Substitutions in a minibinder against the lipoprotein Blc

The target is Blc, a bacterial outer membrane lipoprotein. The site centres on a loop rich in aromatic residues, with a tryptophan and several charged side chains nearby. The binder is a 64-residue miniprotein with three helices. All structures here are computer models, and every effect on binding is predicted from them rather than measured.

Target sequence: MKNRYIIPILIGAGIGFALYSCGGGIPKNAKAVTNFDSAKYLGKWYEIARLDYKWERDLDNVTAEYSLNEDKTIKVDNKGYNVKKDKWEQSVGKARFVKKDNIGMLKVSFFGPFYSGYNVVAIDPDYKYALVAGESLKYMWILSREKTIPESIKADFLIKAQEIGYNVTDLVWVKHDKAN

Starting binder: GVEEILARARRYLLENAPRMDGAELIRFAHQVAAQLQREGLSKAEAMRRMEAVARDAIEELASQ

Modelled complex:
Amino acid sequence: MKNRYIIPILIGAGIGFALYSCGGGIPKNAKAVTNFDSAKYLGKWYEIARLDYKWERDLDNVTAEYSLNEDKTIKVDNKGYNVKKDKWEQSVGKARFVKKDNIGMLKVSFFGPFYSGYNVVAIDPDYKYALVAGESLKYMWILSREKTIPESIKADFLIKAQEIGYNVTDLVWVKHDKAN
Amino acid sequence: GVEEILARARRYLLENAPRMDGAELIRFAHQVAAQLQREGLSKAEAMRRMEAVARDAIEELASQ
Repeated sequence: MKNRYIIPILIGAGIGFALYSCGGGIPKNAKAVTNFDSAKYLGKWYEIARLDYKWERDLDNVTAEYSLNEDKTIKVDNKGYNVKKDKWEQSVGKARFVKKDNIGMLKVSFFGPFYSGYNVVAIDPDYKYALVAGESLKYMWILSREKTIPESIKADFLIKAQEIGYNVTDLVWVKHDKAN
Repeated sequence: GVEEILARARRYLLENAPRMDGAELIRFAHQVAAQLQREGLSKAEAMRRMEAVARDAIEELASQ
């Protein structure tokens, strides 16, 4: 048996790691916010709108809750009510910063080695409303600390999403009618 | 059965993963885990078994 385990230790081995297991990504014309305060971003968010290409998500009352793990990664706790199955569903994942933790560019895994991009591209100073771009123009979210979002903020976010290249007419607007 | 589902999942990843984005890979893996649960595995064991297959497939692709 050869000494391949010695070779990986000696190589600054980001290359193989970056090919499929690093994941992430951001649309070409999107820019993650700078001066991002991850501590202010933690806690509960309501999903106001989503765009999730090819995924059959029959979810309403969708929330995401973010908390800090001991290893400084972020726990992602997503819940939603599946209207076809008539039950609550939950997905727990882990987020990591792609760059420094003051840039709103992250990647999230809900399964082992597979990551998807999560990029905060607009957020208000009080961290109440966020526009999130996924890894491509297939994915985006509008999040709010409340089950609703002010019309002026919504309009600004839709303009920003269009400038990035999203087809905003395809957005799913999430119903929030349960006590969660 | 379980081993057949895992073998098919591995072949699918080897053939298709280079052209899939991260969200698509995550969804595929959860779909396979759901199939494993229908075969009687717990959710935790289904996730563990599929994760092992996913890591093996990724390692093989990276070595090409």

At the start, the binder's second and third helices meet the target loop running from Phe110 to Tyr115. Binder Asp21 and Glu24 form salt bridges with target Lys138, and Glu24 also pairs with target Lys54.

Each candidate is made from, and compared with, the working design, meaning the best predicted binder so far. Target residues are marked as such, and all others belong to the binder.

1. Could Ile26→Phe with Ile58→Phe cost the binder some of its grip on the target? Prediction: Yes, the grip loosens greatly. Ile26, on the second helix, rests against target Phe110, Phe114 and Tyr115, while Ile58, on the third, meets target Tyr20 and Phe114. The variant cannot be placed reliably on the target. Two added rings may crowd this aromatic surface, though neither is tested alone. The starting binder remains the working design.

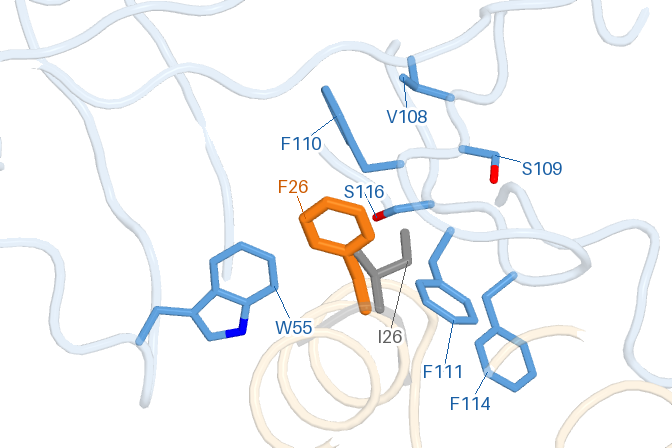
Ile26→Phe, overlaid on the earlier pose near target Phe110, Phe111 and Phe114, with the old side chain gray, the new one orange and target residues blue. These views use one predicted model apiece and draw its polar contacts as dashes; the description keeps to bonds found in a majority of the models.

2. Would the Ile26→Met variant bind the target less well than the working design? Prediction: No, it would bind better. Methionine keeps the isoleucine's partners and adds target Ser109, Phe111 and Ser116, probably because a flexible, unbranched chain can follow the loop more closely. The binder shifts, separating Leu13 from target Phe114, Ala23 from target Trp55 and Glu51 from target Phe111. Met26 is carried forward.

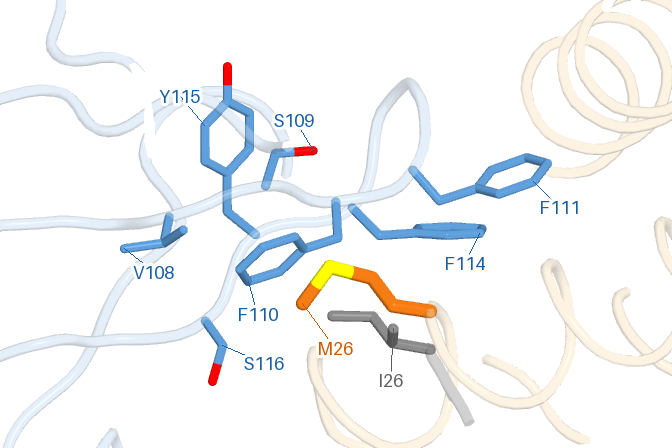
Ile26→Met beside target Ser109, Phe110, Phe111, Phe114, Tyr115 and Ser116.

3. Does Glu51→Ser make this a weaker binder of the target? Prediction: Yes, much weaker. Glu51, on the third helix, lies against target Gly112 in the aromatic loop. With serine there, no dependable binding arrangement emerges. The glutamate's modest contact does not explain so large an effect, and the working design is unchanged.

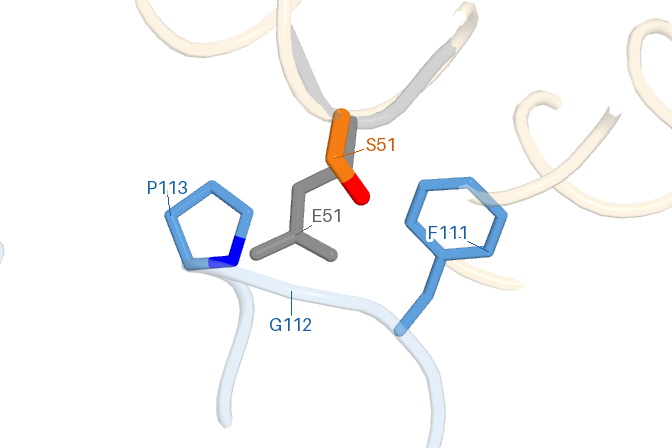
Glu51→Ser, overlaid on the earlier pose near target Phe111, Gly112 and Pro113.

4. Does the variant with His30→Glu and Glu51→Asp show enhanced affinity over the working design? Prediction: No, diminished. His30, on the second helix, hydrogen-bonds to the backbone of target Phe110 and leans on both that residue and target Phe111. Glu30 only grazes them, and the shorter Asp51 scarcely reaches target Gly112. The binder moves, and Met26 loses target Phe111. Either substitution could loosen the hold on the loop, and neither is kept.

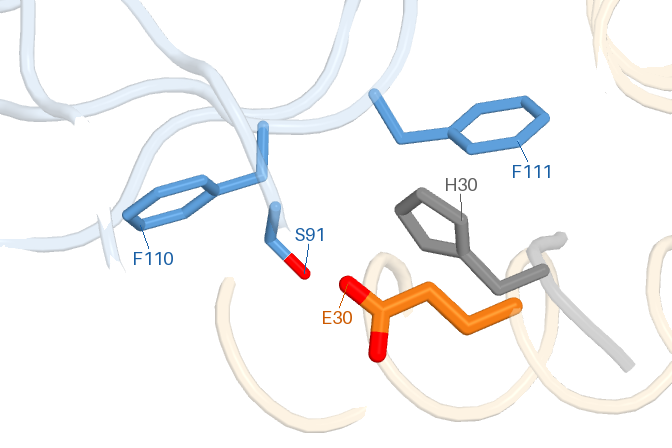
His30→Glu with target Ser91, Phe110 and Phe111.

5. By the best estimate, does Arg27→Val with Ala29→Leu strengthen, weaken or preserve binding? Prediction: It weakens binding sharply, by this estimate. Both positions are on the second helix, where Arg27 lies against target Trp55 and Ala29 fits against target Phe111 and Phe114. The modelling yields no trustworthy placement for the variant. Leucine may be too large for the alanine's space, but its effect cannot be separated from the valine's. Both are set aside.

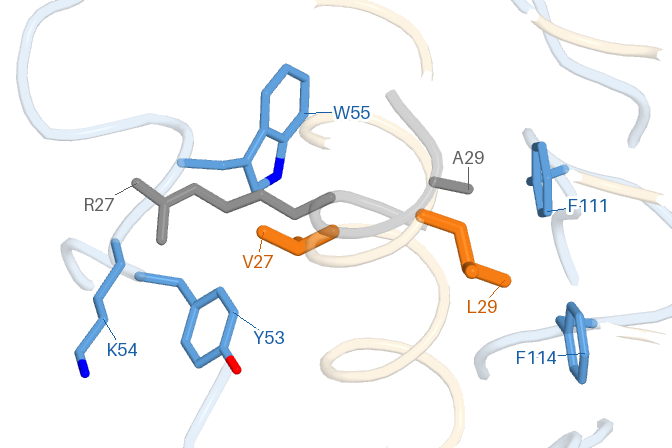
Arg27→Val and Ala29→Leu with target Lys54, Trp55, Phe111 and Phe114.

6. How would binding shift if the binder took on Arg27→Glu? Prediction: It would probably strengthen. Glutamate keeps the contact with target Trp55 and also meets target Lys54. A negative side chain plausibly suits the neighbourhood of that lysine better than a positive one, although no salt bridge appears. Elsewhere, Leu13 regains target Phe114 and Ala33 reaches target Phe111. Glu27 joins Met26 in the working design.

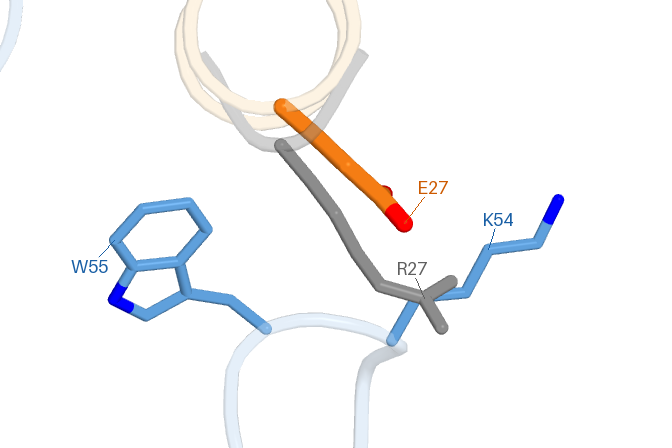
Arg27→Glu next to target Lys54 and Trp55.

7. Could Ala23→Gly with Met26→Gln cost the binder some of its grip? Prediction: Yes, the grip loosens. Ala23, early in the second helix, touches target Tyr139, which glycine hardly reaches. Gln26 hydrogen-bonds to target Ser116 and the backbone of target Val108 and Phe110, but gives up much of the methionine's packing. Lys43 gains a hydrogen bond to the backbone of target Gln90, while His30 loses its bond to target Phe110. The new polar contacts apparently do not repay the losses, and the pair is dropped.

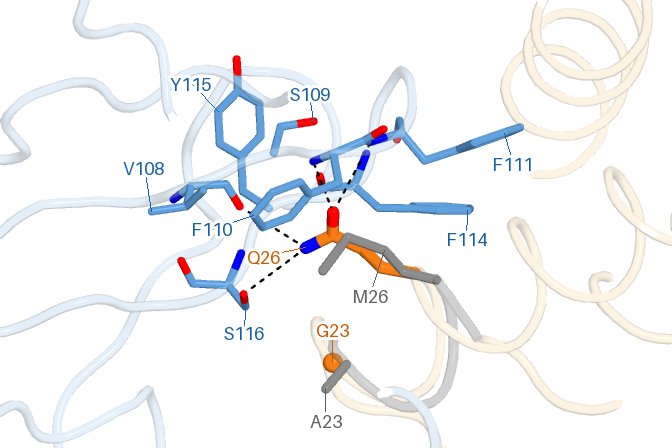
Met26→Gln and Ala23→Gly, with target Val108, Phe110, Phe114 and Ser116.

8. Would the variant with Pro18→Tyr and Gly22→Asn bind less well than the working design? Prediction: Yes, far less well. Pro18, in the loop before the second helix, rests on target Phe17, whereas tyrosine merely brushes target Ile15 and Gly16. Asn22 keeps the glycine's backbone hydrogen bond to target Glu135 and adds contacts with target Tyr115 and Ser116. However, the binder shifts, taking Leu13 and Ala29 off target Phe114 and Met26 off target Tyr115. That lost packing may outweigh the additions. Neither substitution is retained.

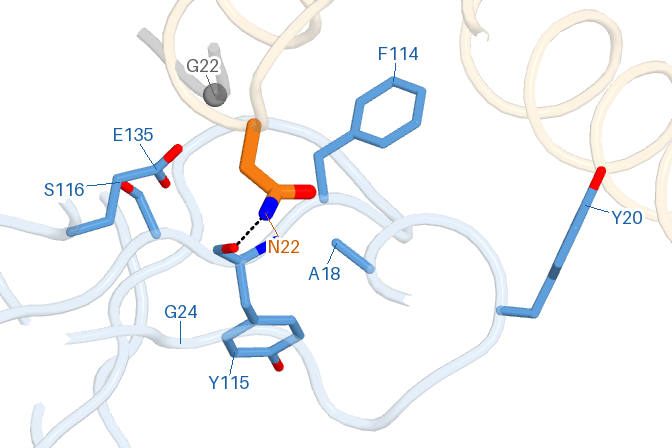
Gly22→Asn near target Phe114, Tyr115, Ser116 and Glu135.

9. Does Met26→Gln with Glu51→Ser make this a weaker binder? Prediction: Yes, a far weaker one. Glutamine touches target Trp55 and Phe114, but again trades broad packing for hydrogen bonds to the target's backbone and its Ser116. Ser51 only skims the loop where Glu51 meets target Gly112, and His30 loses its hydrogen bond to target Phe110. A looser fit at both positions may be responsible. The working design stands.

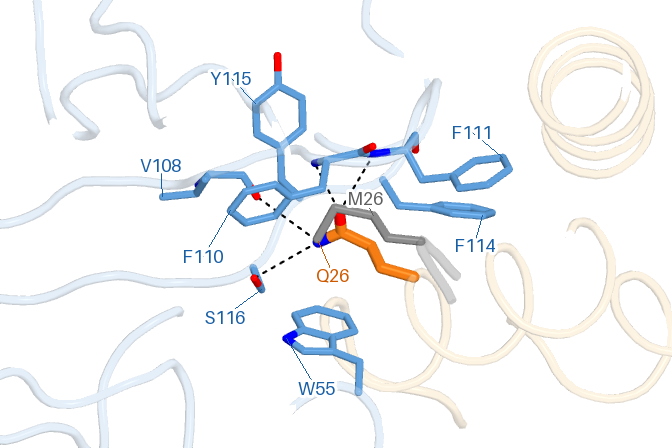
Met26→Gln among target Trp55, Val108, Phe110, Phe111, Phe114 and Ser116.

10. Does the Gly22→Arg variant show enhanced affinity over the working design? Prediction: No, greatly diminished. Gly22 opens the second helix, close enough for its backbone to hydrogen-bond with target Glu135. The arginine variant finds no convincing position on the target. Together with the displacement seen in the Asn22 candidate, this suggests there is little room for a side chain here. Gly22 stays.

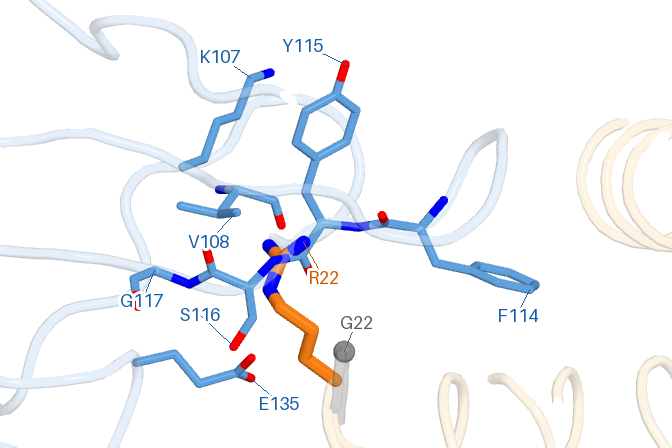
Gly22→Arg, overlaid on the earlier pose near target Tyr115, Ser116, Gly117 and Glu135.

11. What is the best estimate of whether Glu24→Leu strengthens, weakens or preserves binding? Prediction: It weakens binding greatly, by this estimate. Glu24, on the second helix, forms a salt bridge with target Lys138. Leucine has no charge to pair with the lysine and makes only glancing contact with target Tyr139. The lost charge pair is the likely cause, and Glu24 is retained.

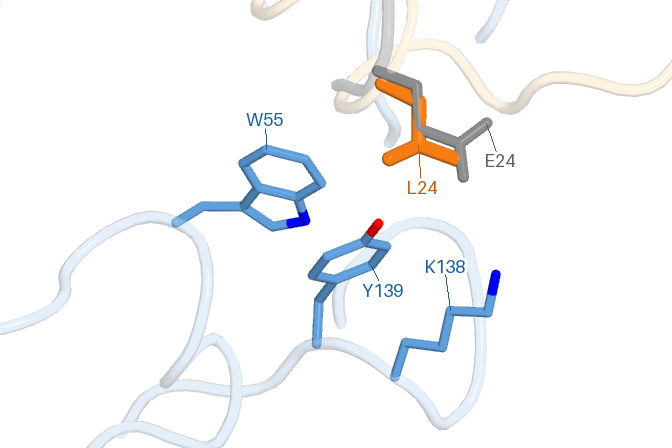
Glu24→Leu with target Trp55, Lys138 and Tyr139.

12. How would binding shift if the binder took on Ala17→Tyr? Prediction: It would likely weaken a great deal. Ala17, in the loop after the first helix, touches target Phe17. Tyrosine instead meets target Leu19, Cys22 and Phe114, and the binder repositions, so that Leu13 leaves target Phe114 and Ile58 leaves target Phe17. The large ring seems to make its contacts at the expense of the existing fit. Ala17 stays.

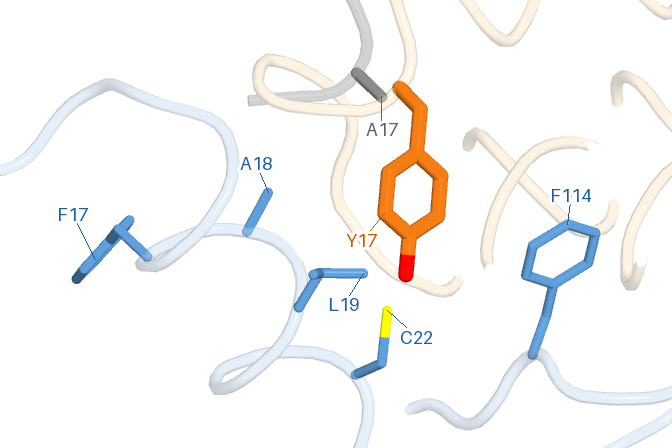
Ala17→Tyr beside target Phe17, Leu19, Cys22 and Phe114.

13. Could Leu25→Tyr with Ala62→Ile cost the binder some of its grip? Prediction: Yes, the grip loosens severely. Leu25, on the second helix, nestles against target Tyr20 and Phe114, while Ala62, late in the third, has no lasting target contact. No reliable complex is obtained for the variant. Crowding by the tyrosine is plausible, but an indirect effect of Ile62 cannot be excluded. Neither is carried forward.

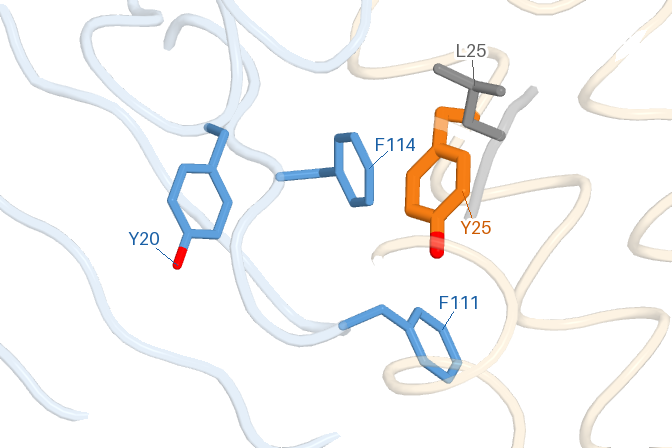
Leu25→Tyr with target Tyr20, Phe111 and Phe114.

14. Would the variant with Pro18→Leu and Glu51→Thr bind less well than the working design? Prediction: Yes, much less well. Position 18 moves from target Phe17 to target Ile15, and position 51 from target Gly112 to target Pro113. As the binder resettles, Ile58 gains target Leu19 and Leu61 gains target Ile15. Meanwhile Leu13 loses target Phe114, and His30 loses both its packing and its hydrogen bond with target Phe110. The gains seem a poor exchange for those aromatic-loop contacts, and the pair is set aside.

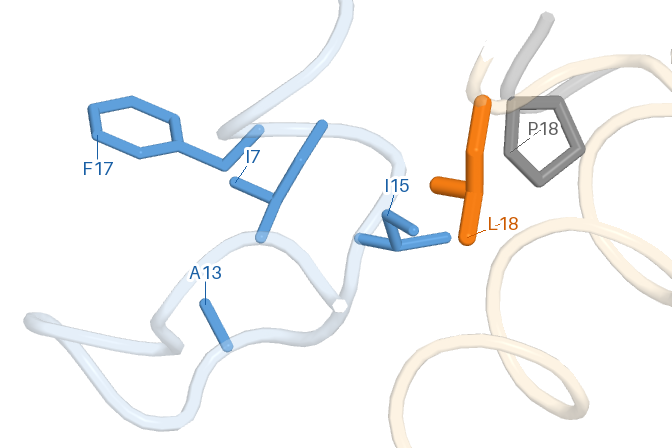
Pro18→Leu near target Ile7, Ala13, Ile15 and Phe17.

15. Does Met26→Gln with His30→Asn make this a weaker binder? Prediction: Yes, weaker by a wide margin. Gln26 hydrogen-bonds to target Val108, Phe110 and Ser116, but of the methionine's packing partners it keeps only target Phe114. His30 lies against target Trp55, Phe110 and Phe111 and bonds to the loop's backbone, whereas the smaller asparagine just grazes target Phe111. Thinner packing on neighbouring helical turns probably accounts for the drop. Met26 and His30 remain.

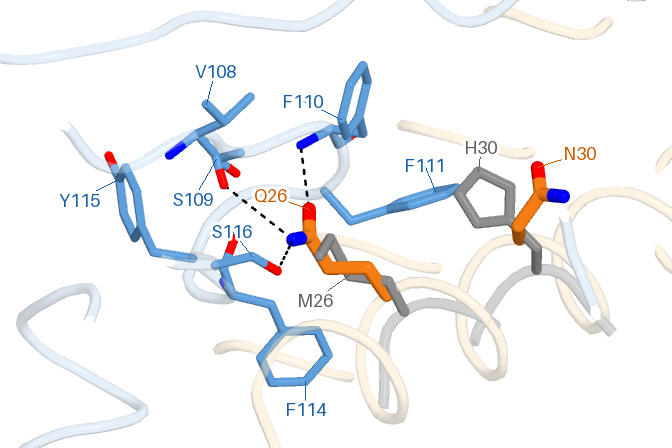
Met26→Gln and His30→Asn with target Val108, Phe110, Phe111, Phe114 and Ser116.

16. Does the variant with Ala23→Leu and Met47→Arg show enhanced affinity over the working design? Prediction: Yes, enhanced. Leu23 keeps target Tyr139 and extends to target Tyr53 and Ser116, apparently filling space that alanine leaves open. On the third helix, Arg47 preserves the methionine's contact with target Phe111 and hydrogen-bonds to the backbone of target Phe110, as His30 gives up its own bond there. Glu51 also regains target Phe111. Either substitution or both may supply the benefit, and both enter the working design.

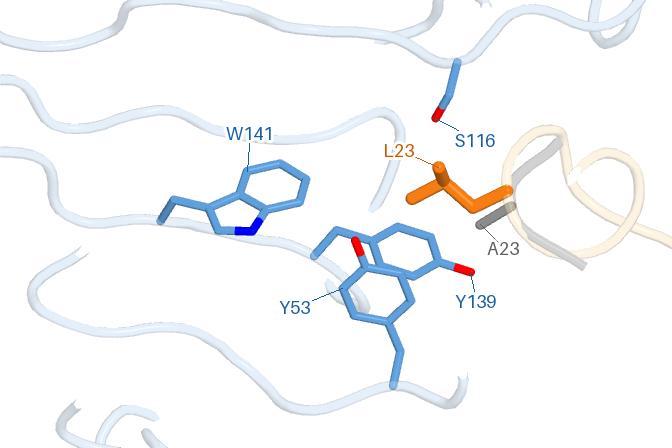
Ala23→Leu among target Tyr53, Ser116, Tyr139 and Trp141.

17. By the best estimate, does Met26→Gln with Asp56→Ser strengthen, weaken or preserve binding? Prediction: It weakens binding, by this estimate. Gln26 makes its familiar hydrogen bonds and still touches target Trp55, Phe114 and Tyr115, but no longer packs along target Ser109 to Phe111. Met50 also loses target Phe111. Position 56, on the third helix, has no persistent target contact with either side chain, so the visible changes centre on Gln26, though it is not tested alone. Neither substitution is kept.

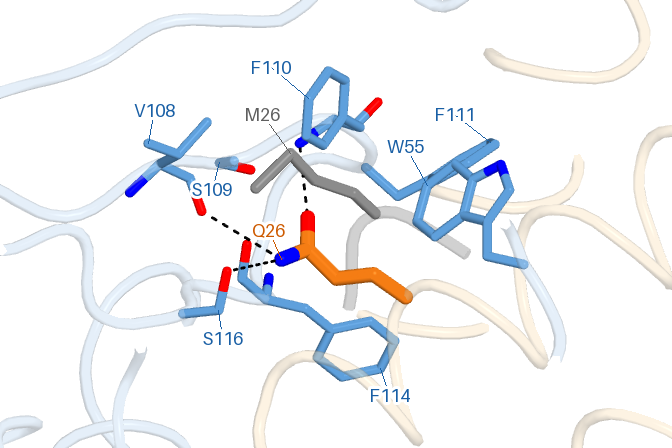
Met26→Gln beside target Trp55, Val108, Ser109, Phe110, Phe111 and Ser116.

18. How would binding shift if the binder took on Glu51→Ser and Ile58→Leu? Prediction: It would probably strengthen. Ser51 exchanges the glutamate's contact with target Phe111 for a hydrogen bond to the backbone of target Gly112. Leu58 keeps target Phe114 and meets target Pro113 in place of target Phe17. Since Ser51 fares badly in candidates 3 and 9, its effect may depend on Leu58, or on the Leu23 and Arg47 now present. Both substitutions are carried forward, with neither credited alone.

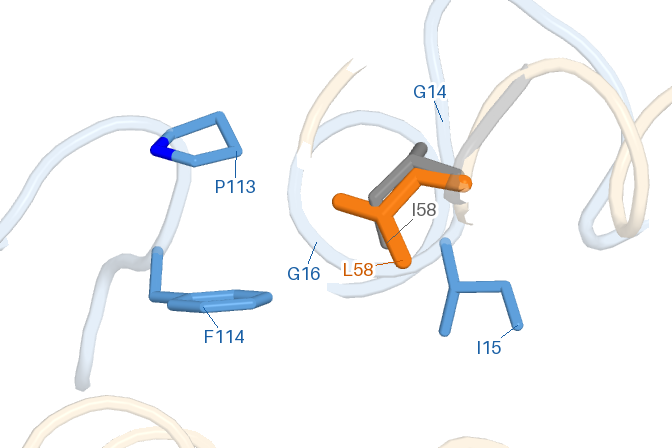
Ile58→Leu, with the old binder overlaid on the new pose, near target Ile15, Pro113 and Phe114.

Candidate 18 is the best design overall and is predicted to bind far better than the starting binder, with a confidently modelled interface. It carries Ala23→Leu, Ile26→Met, Arg27→Glu, Met47→Arg, Glu51→Ser and Ile58→Leu.

Final binder: GVEEILARARRYLLENAPRMDGLELMEFAHQVAAQLQREGLSKAEARRRMSAVARDALEELASQ

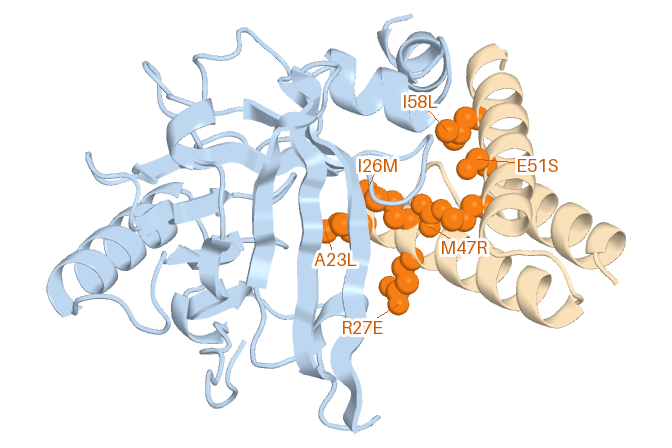
The whole final complex, with the target pale blue, the binder pale orange and the side chains that differ from the start as orange spheres.

What does this target want from a binder? The predictions favor close, largely nonpolar packing around its aromatic loop. Flexible Met26 lies at the centre. Leu13, Leu25, Ala29, Ala54 and Leu58 surround target Phe114, while His30, Ala33, Arg47 and Met50 cover target Phe111. In the best model, Arg47 and Ser51 also hydrogen-bond to the loop's backbone, and Leu23 reaches target Tyr53 and Tyr139. These three and Leu58 are supported only in combination, and Ser51 in particular appears to depend on its surroundings.

Beside the loop, the predictions favor glycine at position 22, against target Glu135, and acidic side chains near the target's lysines. Asp21 and Glu24 pair with target Lys138, and Glu27 lies by target Lys54.

The predictions argue against removing the charge of Glu24 or adding bulk at positions 17 and 22. With less certainty, because the substitutions come in pairs, they also disfavor aromatic rings at 25, 26 and 58, leucine at 29, and replacing Pro18 or His30. Every candidate with Gln26 is predicted to bind less well despite its added hydrogen bonds, which suggests that polar contacts here should supplement the packing rather than replace it.